Target, a transcription regulator from Halobacteria: MTTQPTDADTEEKTDAEQKNSDLCNVVGAVEEIGTEWKLITLHNLRDGEKRFNELKRATGASSYTLSRVLDDLEAEGFVDNRKELESPVASYYTLTEKGAGLCPVFEALDDWGANWLE

Starting binder, a 122-residue nanobody (VHH): EVQLVESGGGLVQPGGSLTLSCAASGFTFSHYNMAWYRQAPGKKRELVAGIDISDAPYYMDSVKGRFTISRDNAKNSVYLQMNSLRAEDTAVYYCAAVHLDLKFTDEVVAYWGQGTLVTVSS

Predicted starting complex, target first:
């Protein structure tokens, strides 16, 4: 007899949260990757696997900053990690399919920047 | 033989200060990032602060602004200046050496010290 969804299927968000959830995919992407250190780190992985210290040198980040950024990027599904715990002891990072999908975005940003940010 | 020997722990009143020291030997100190961890009774050991080989420090939010980490490669030593101490800072504090190519947050530590007890009594 009852065919309607119940009110239990709708949890109300605050007005600010509701507005943000209605925003376009660009805003969603910025919310996930829109810090300088995340963008720099992802960009530096575009051409292949790197060790933690290679990323640190390439990005200019401190070890702590890079550690936090990589933890977030792993949790968000942008990078994969593998660890070597014997000769040499190192962590290695690569882009996931999700992360690699940003490479065309970086190319577009590079092109735009070359034309407009002089 | 690798050794990390902490010192400077003790009993202090809330709001007080302590300086912890860690003397390292048996490895090439300048090739490791250094960190302080702590373990309160009944809790997991947690990262407190670290300092990389470029002297860039970092701090967990709970201690930022109150603690200062530093290292002296000439003396093979790392220090933790603890100010504005609170009861929740009571713990055994451990010096740790971390491989350069690992994240601090991996909590994969190459060498541990034996620890020094800090007690902040209210």
């Amino acid at each position: 007899m009852t065919t309607q969804p119940t009110d239990a299927d709708t949890e109300e968000k605050t007005d600010a949260e509701q507005k943000n959830s209605d925003l376009c995919n660009v805003v969603g992407a910025v919310e996930e990757i829109g810090t300088e250190w995340k963008l720099i780190t992802l960009h530096n992985l575009r051409d292949g696997e790197k060790r933690f210290n290679e990323l640190k040198r390439a990005t200019g980040a401190s070890s702590y900053t890079l550690s936090r950024v990589l933890d977030d990027l792993e949790a968000e599904g942008f990078v994969d990690n593998r660890k070597e715990l014997e000769s040499p002891v190192a962590s290695y990072y690569t882009l996931t399919e999700k992360g690699a999908g940003l490479c065309p975005v970086f190319e577009a940003l590079d092109d735009w920047g070359a034309n407009w940010l002089e | 033989e690798v050794q990390l020997v902490e010192s400077g722990g003790g009993l202090v009143q809330p709001g007080g200060s302590l300086t912890l020291s860690c003397a390292a030997s048996g490895f090439t100190f300048s090739h490791y990032n250094m960190a302080w961890y702590r373990q309160a009774p009944g809790k997991k050991r947690e990262l407190v602060a670290g300092i990389d080989i470029s002297d860039a420090p970092y701090y967990m939010d709970s201690v930022k602004g109150r603690f200062t980490i530093s290292r002296d490669n000439a003396k093979n030593s790392v220090y933790l200046q603890m100010n504005s101490l609170r009861a929740e800072d009571t713990a055994v504090y451990y010096c740790a050496a971390v491989h350069l190519d690992l994240k601090f947050t991996d909590e994969v530590v190459a060498y541990w010290g034996q620890g020094t007890l800090v007690t902040v009594s209210s």

Residues are numbered sequentially along each chain, not by an antibody scheme. The target site spanned helical residues from Phe52 to Glu74, strand residues including Lys83, Ala90 and Ser91, and nearby loops. In the starting binder, CDR2 met target Lys56, Ser63 and Tyr64, while CDR3 covered the rest of the site.

All structures and effects on binding described here came from a structure prediction model, not from laboratory measurement. Each variant was built on, and compared with, the best design so far, called the template.

## Variant 1: D106I

With D106I, predicted binding weakened. In CDR3, Asp106 had formed a salt bridge with target Lys83 and a hydrogen bond to target Ser91. Isoleucine can make neither, which may explain the loss, although the variant could not be placed reliably on the target.

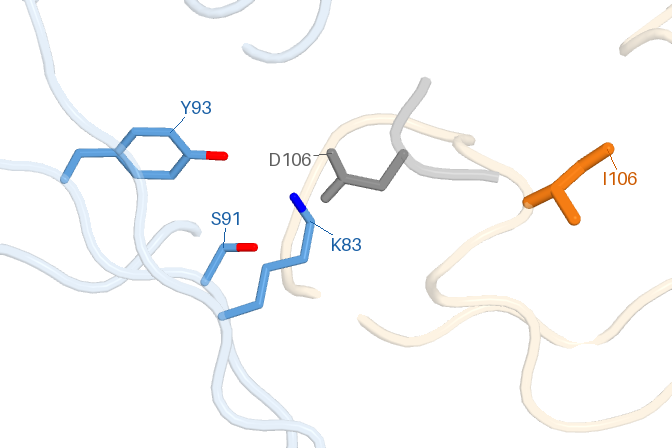
D106I laid onto the template's pose near target Lys83, Ser91 and Tyr93, with the old side chain gray, the new one orange and target residues blue. The close-ups each come from a single predicted structure, whose polar contacts are dashed; a bond that most other predictions lack is treated as absent in the text.

## Variant 2: D101S

What D101S did to modelled binding was weaken it sharply. Asp101 of CDR3 had rested against target Arg51, Asn53 and Ala90 and hydrogen-bonded to the backbone of Asn53. No dependable pose emerged, but serine plausibly lacked the reach and charge this spot required.

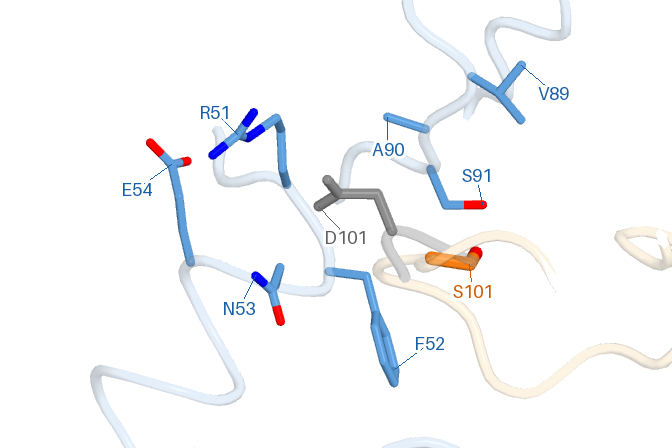
D101S laid onto the template's pose near target Arg51, Asn53, Ala90 and Ser91.

## Variant 3: I53D and L100V

With I53D and L100V on the binder, predicted affinity increased greatly relative to the template. In CDR2, Ile53 had lacked a consistent partner, whereas Asp53 formed a salt bridge with target Lys56. In CDR3, Leu100 had only grazed target Phe52 and Asn53, whereas Val100 settled against Asn53. This variant could not apportion the gain between the substitutions, and both were carried forward.

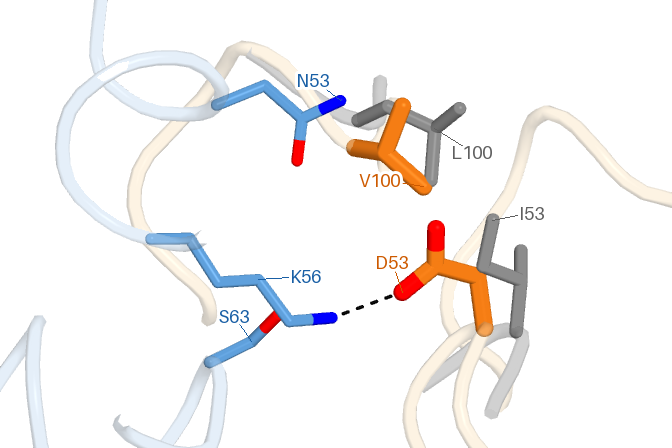
I53D and L100V with target Asn53, Lys56 and Ser63.

## Variant 4: D52W and D53L

Taken together, D52W and D53L were predicted to make the nanobody bind less tightly than the template. These CDR2 aspartates had each paired with target Lys56. The binder now adopted a different pose, with Trp52 making no lasting contact and Leu53 lying against target Lys83. Removing the negative charges probably released CDR2 from its anchor.

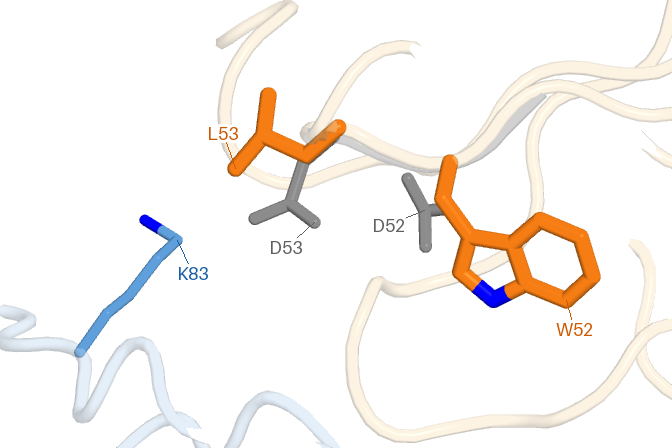
D52W and D53L with target Lys83, the old binder laid onto the new pose.

## Variant 5: D52E

The main finding for D52E was that it greatly weakened the computed interaction. Binder Asp52 had combined a salt bridge to target Lys56 with a hydrogen bond to the backbone of target Ser63. The variant's pose was uncertain, but glutamate keeps the charge and adds a methylene group, suggesting that length mattered here.

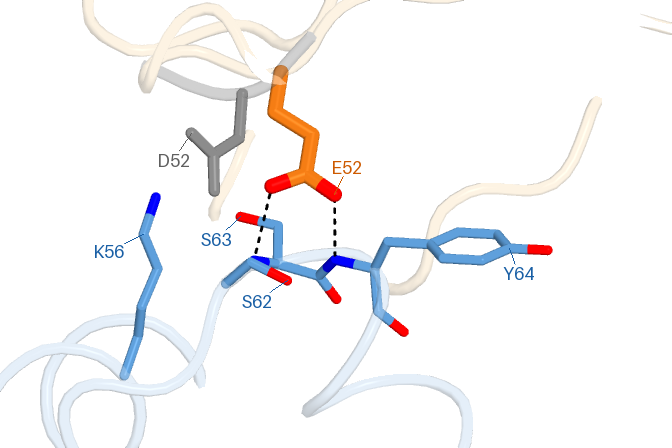
D52E with target Lys56, Ser62, Ser63 and Tyr64.

## Variant 6: V100L

With V100L, which restored the starting residue, predicted binding weakened. Leucine still touched target Asn53, but binder Tyr58 and Phe104 lost their respective hydrogen bonds to target Tyr64 and Ser67, while binder Asp101 and Asp106 gained contacts. The reversal indicated that valine had contributed to variant 3, perhaps because its compact shape seated CDR3 better.

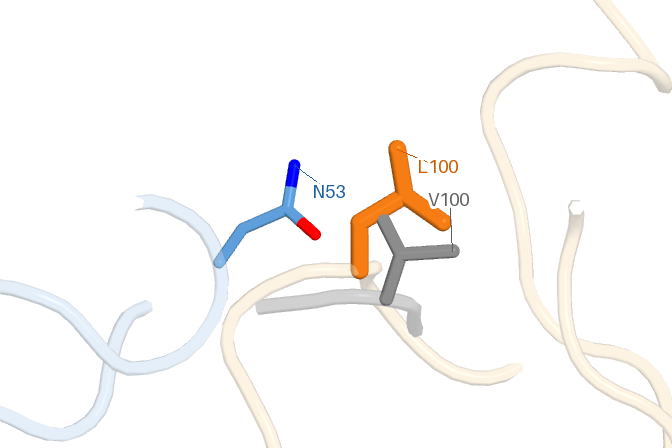
V100L beside target Asn53.

## Variant 7: D101T

The effect of D101T on modelled binding was to weaken it severely. Binder Thr101 kept the backbone hydrogen bond with target Ser91, but lost the aspartate's salt bridge to target Arg51 and its hydrogen bond to the backbone of target Asn53. Together with D101S, this suggested that a hydroxyl could not replace the carboxylate.

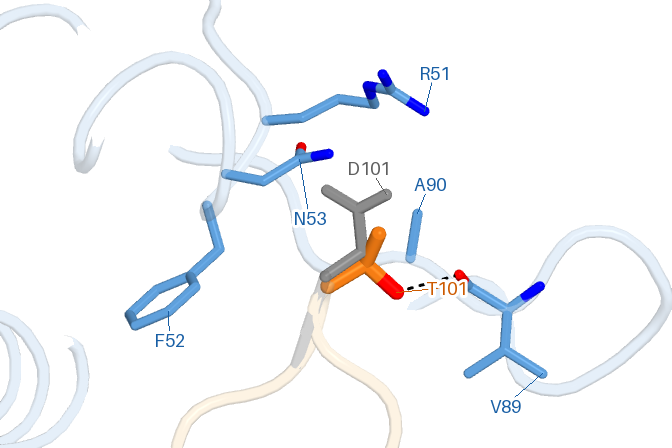
D101T with target Arg51, Asn53, Val89 and Ala90.

## Variant 8: V100G

With V100G on the binder, predicted affinity fell far below the template's. Glycine removed the side chain that had rested on target Asn53, and no reliable pose was obtained. Lost packing and a more flexible CDR3 were both plausible causes.

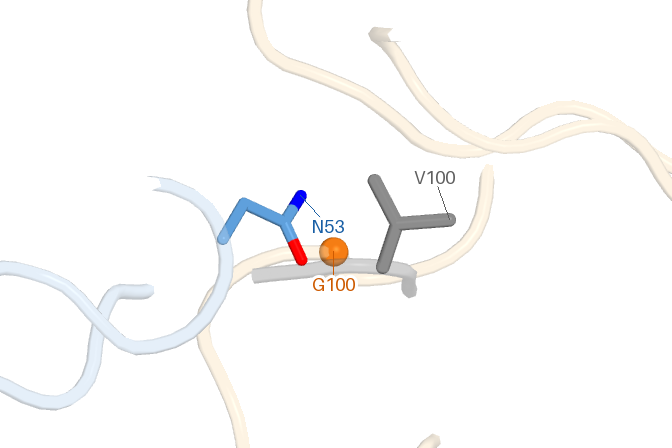
V100G beside target Asn53.

## Variant 9: S54D

Taken alone, S54D was predicted to make the nanobody bind more tightly than the template. Ser54 of CDR2 had only brushed target Lys56, whereas Asp54 formed a salt bridge with it, probably reinforcing the acidic patch of binder Asp52 and Asp53. Framework residues Leu47 and Met60 also came to rest on target Tyr64, although binder Tyr58 lost its hydrogen bond there. S54D joined the template.

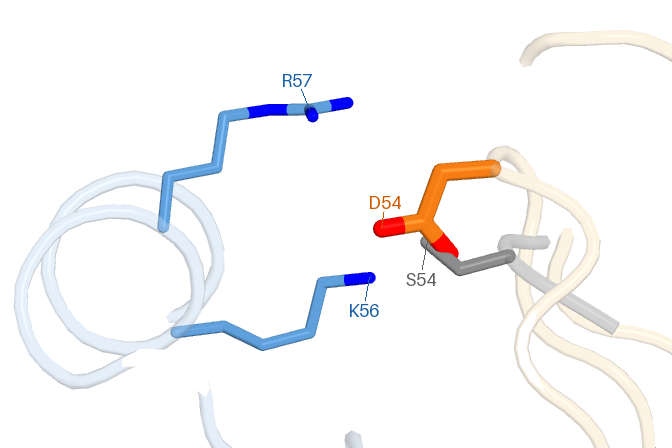
S54D with target Lys56 and Arg57.

## Variant 10: D52R

The key result for D52R was a much weaker computed interaction. Binder Arg52 still hydrogen-bonded to target Ser63, but the pose shifted, and binder positions 52 and 53 lost their salt bridges to target Lys56. A long, positive side chain was probably a poor match for this spot beside a lysine.

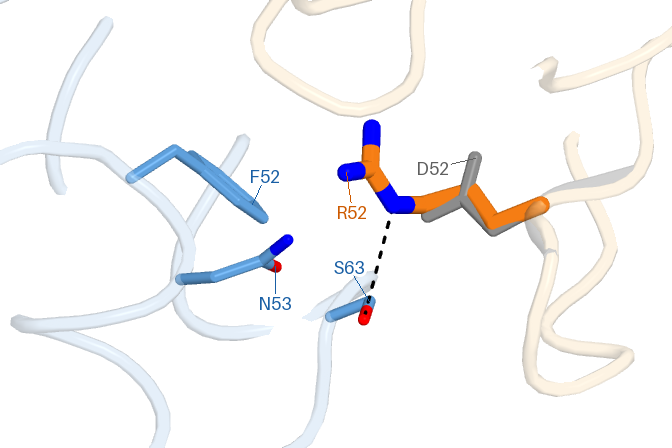
D52R with target Phe52, Asn53 and Ser63, the old binder laid onto the new pose.

## Variant 11: V108D

With V108D, predicted binding improved. Val108 of CDR3 had made no persistent contact, whereas Asp108 formed a salt bridge with target Lys83. The gain probably came from adding a complementary charge without disturbing other contacts. V108D was carried forward.

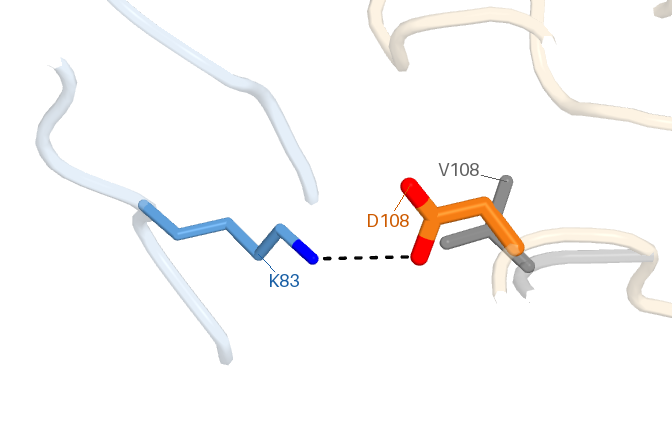
V108D beside target Lys83.

## Variant 12: L102Y

What L102Y did to modelled binding was weaken it. Leu102 of CDR3 had lain against the nonpolar target residues Val89 and Ala90. Tyrosine kept those contacts and also reached target Ser91, so the contacts did not explain the decline.

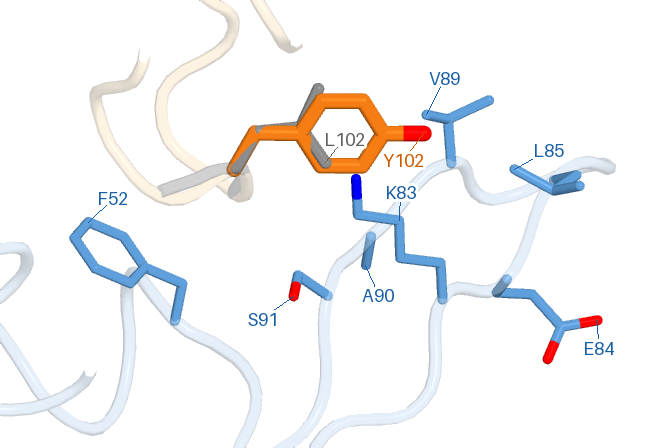
L102Y with target Val89, Ala90, Ser91 and neighboring residues.

## Variant 13: K103Y

With K103Y on the binder, predicted affinity decreased steeply relative to the template. Lys103 of CDR3 had lain along target Phe52 and Ser67 and formed salt bridges with target Asp71 and Glu74. Tyrosine hydrogen-bonded to Asp71 but gave up the charge pairing and the Phe52 contact, which likely contributed to the loss.

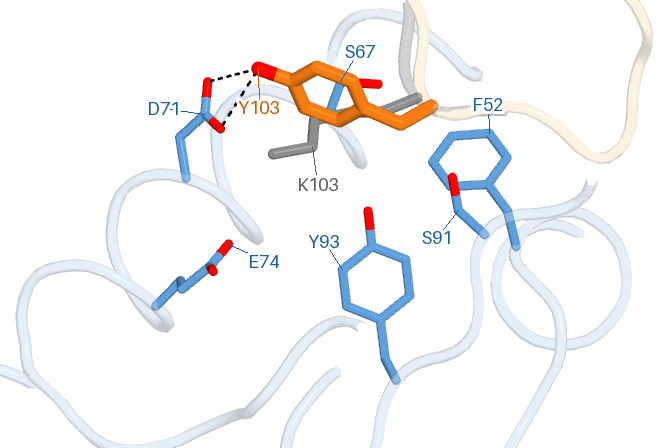
K103Y with target Phe52, Ser67, Asp71 and Glu74.

## Variant 14: L102G

On its own, L102G was predicted to make the nanobody bind far less tightly than the template. Glycine left target Ala90 and only skimmed target Val89 and Phe52. The salt bridges from binder Asp54 to target Lys56 and from binder Lys103 to target Glu74 also disappeared, suggesting that leucine's packing helped hold the wider interface in place.

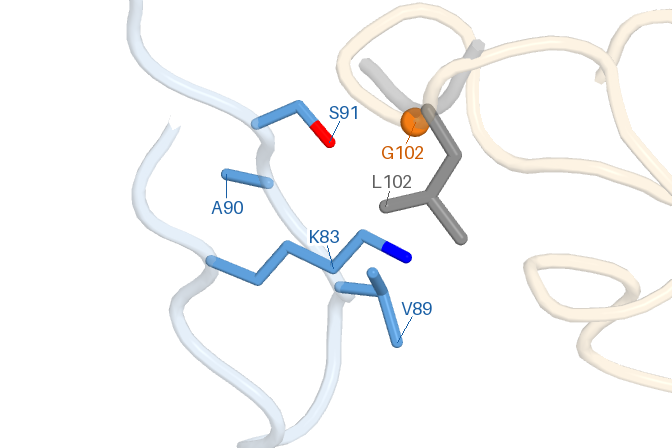
L102G with target Lys83, Val89, Ala90 and Ser91.

## Variant 15: K103I

The main finding for K103I was that it weakened the computed interaction. Isoleucine preserved the packing against target Phe52 and Ser67 but could not pair with target Asp71 or Glu74. This pointed to a contribution from lysine's charge beyond that of its aliphatic stem.

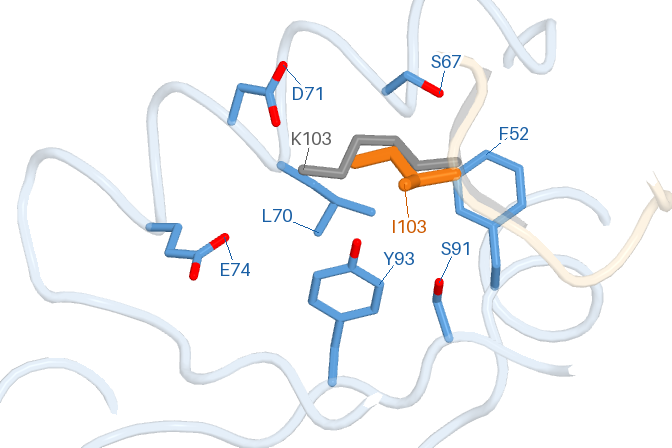
K103I with target Phe52, Ser67, Asp71 and Glu74.

## Variant 16: K103S

With K103S, predicted binding weakened. Serine retained contact only with target Phe52, and binder Phe104 lost its backbone hydrogen bond to target Arg68. Every replacement of binder Lys103 removed its salt bridges, so the larger penalty for tyrosine may have reflected the bulk of its ring.

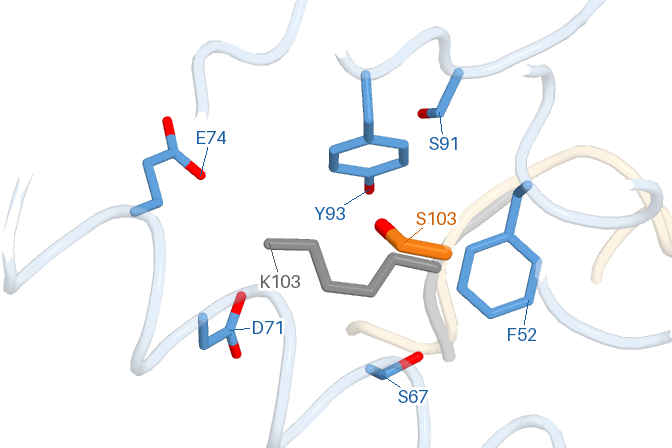
K103S with target Phe52, Ser67, Asp71 and Glu74.

## Variant 17: T105D

What T105D did to modelled binding was leave it about as it was. Thr105 of CDR3 had made only glancing contact with target Arg68. Aspartate formed a salt bridge there but also sat close to target Asp71, so attraction and repulsion may have cancelled. The template kept threonine.

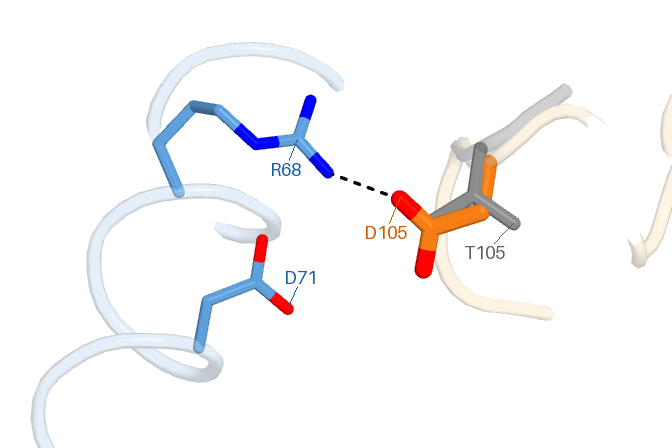
T105D with target Arg68 and Asp71.

## Variant 18: L102G and T105F

With L102G and T105F on the binder, predicted affinity dropped far below the template's. The pair removed the leucine that had covered target Val89 and Ala90 and enlarged the residue near target Arg68, and the resulting pose was too uncertain to interpret. L102G alone had already caused a large predicted loss, so the effect of T105F remained unresolved.

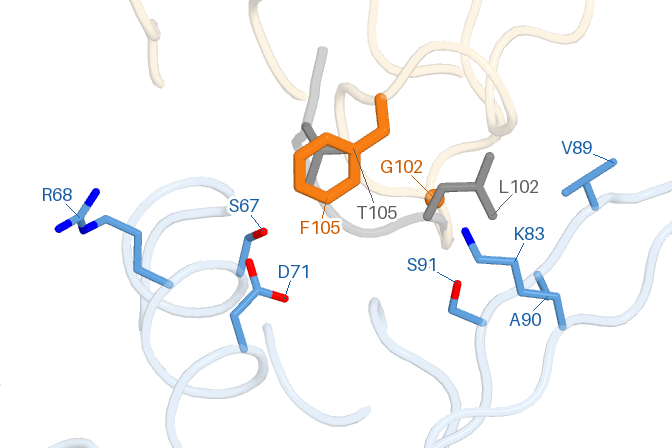
L102G and T105F with target Arg68, Asp71, Val89 and Ala90.

## Final design

The best design was variant 11, which carried I53D, S54D, L100V and V108D. It was predicted to bind far better than the starting nanobody, and its interface was modelled with confidence.

Final sequence: EVQLVESGGGLVQPGGSLTLSCAASGFTFSHYNMAWYRQAPGKKRELVAGIDDDDAPYYMDSVKGRFTISRDNAKNSVYLQMNSLRAEDTAVYYCAAVHVDLKFTDEDVAYWGQGTLVTVSS

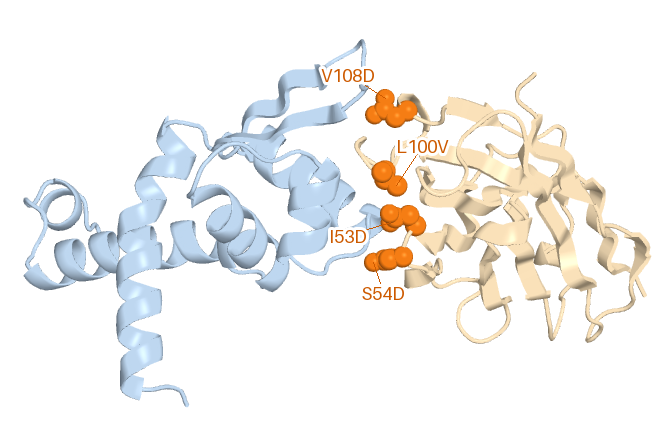
The whole final complex, with the target pale blue, the binder pale orange and side chains that differ from the start as orange spheres.

## What the predictions favored

The predictions favored acidic binder side chains facing the target's basic residues: aspartates at 52, 53 and 54 around target Lys56, at 101 beside target Arg51, and at 108 beside target Lys83. Aspartate was also preferred to isoleucine at binder position 106, although it was not among the final contacts. At binder position 103 the preference reversed, with lysine matching target Asp71 and Glu74.

Nonpolar contacts favored particular sizes: binder Val100 against target Asn53, and binder Leu102 against target Val89 and Ala90. Binder Leu47, Tyr58 and Met60 packed around target Tyr64, and the backbone of binder Phe104 hydrogen-bonded to target Ser67 and Arg68, but these positions were not varied.

In the binder, the predictions argued against glycine or a larger side chain at 100 and 102, a small hydroxyl residue at 101, an uncharged residue at 103, and a longer side chain at 52, even an acidic one. An added acid brought no predicted benefit at 105, where a like charge on the target lay close by.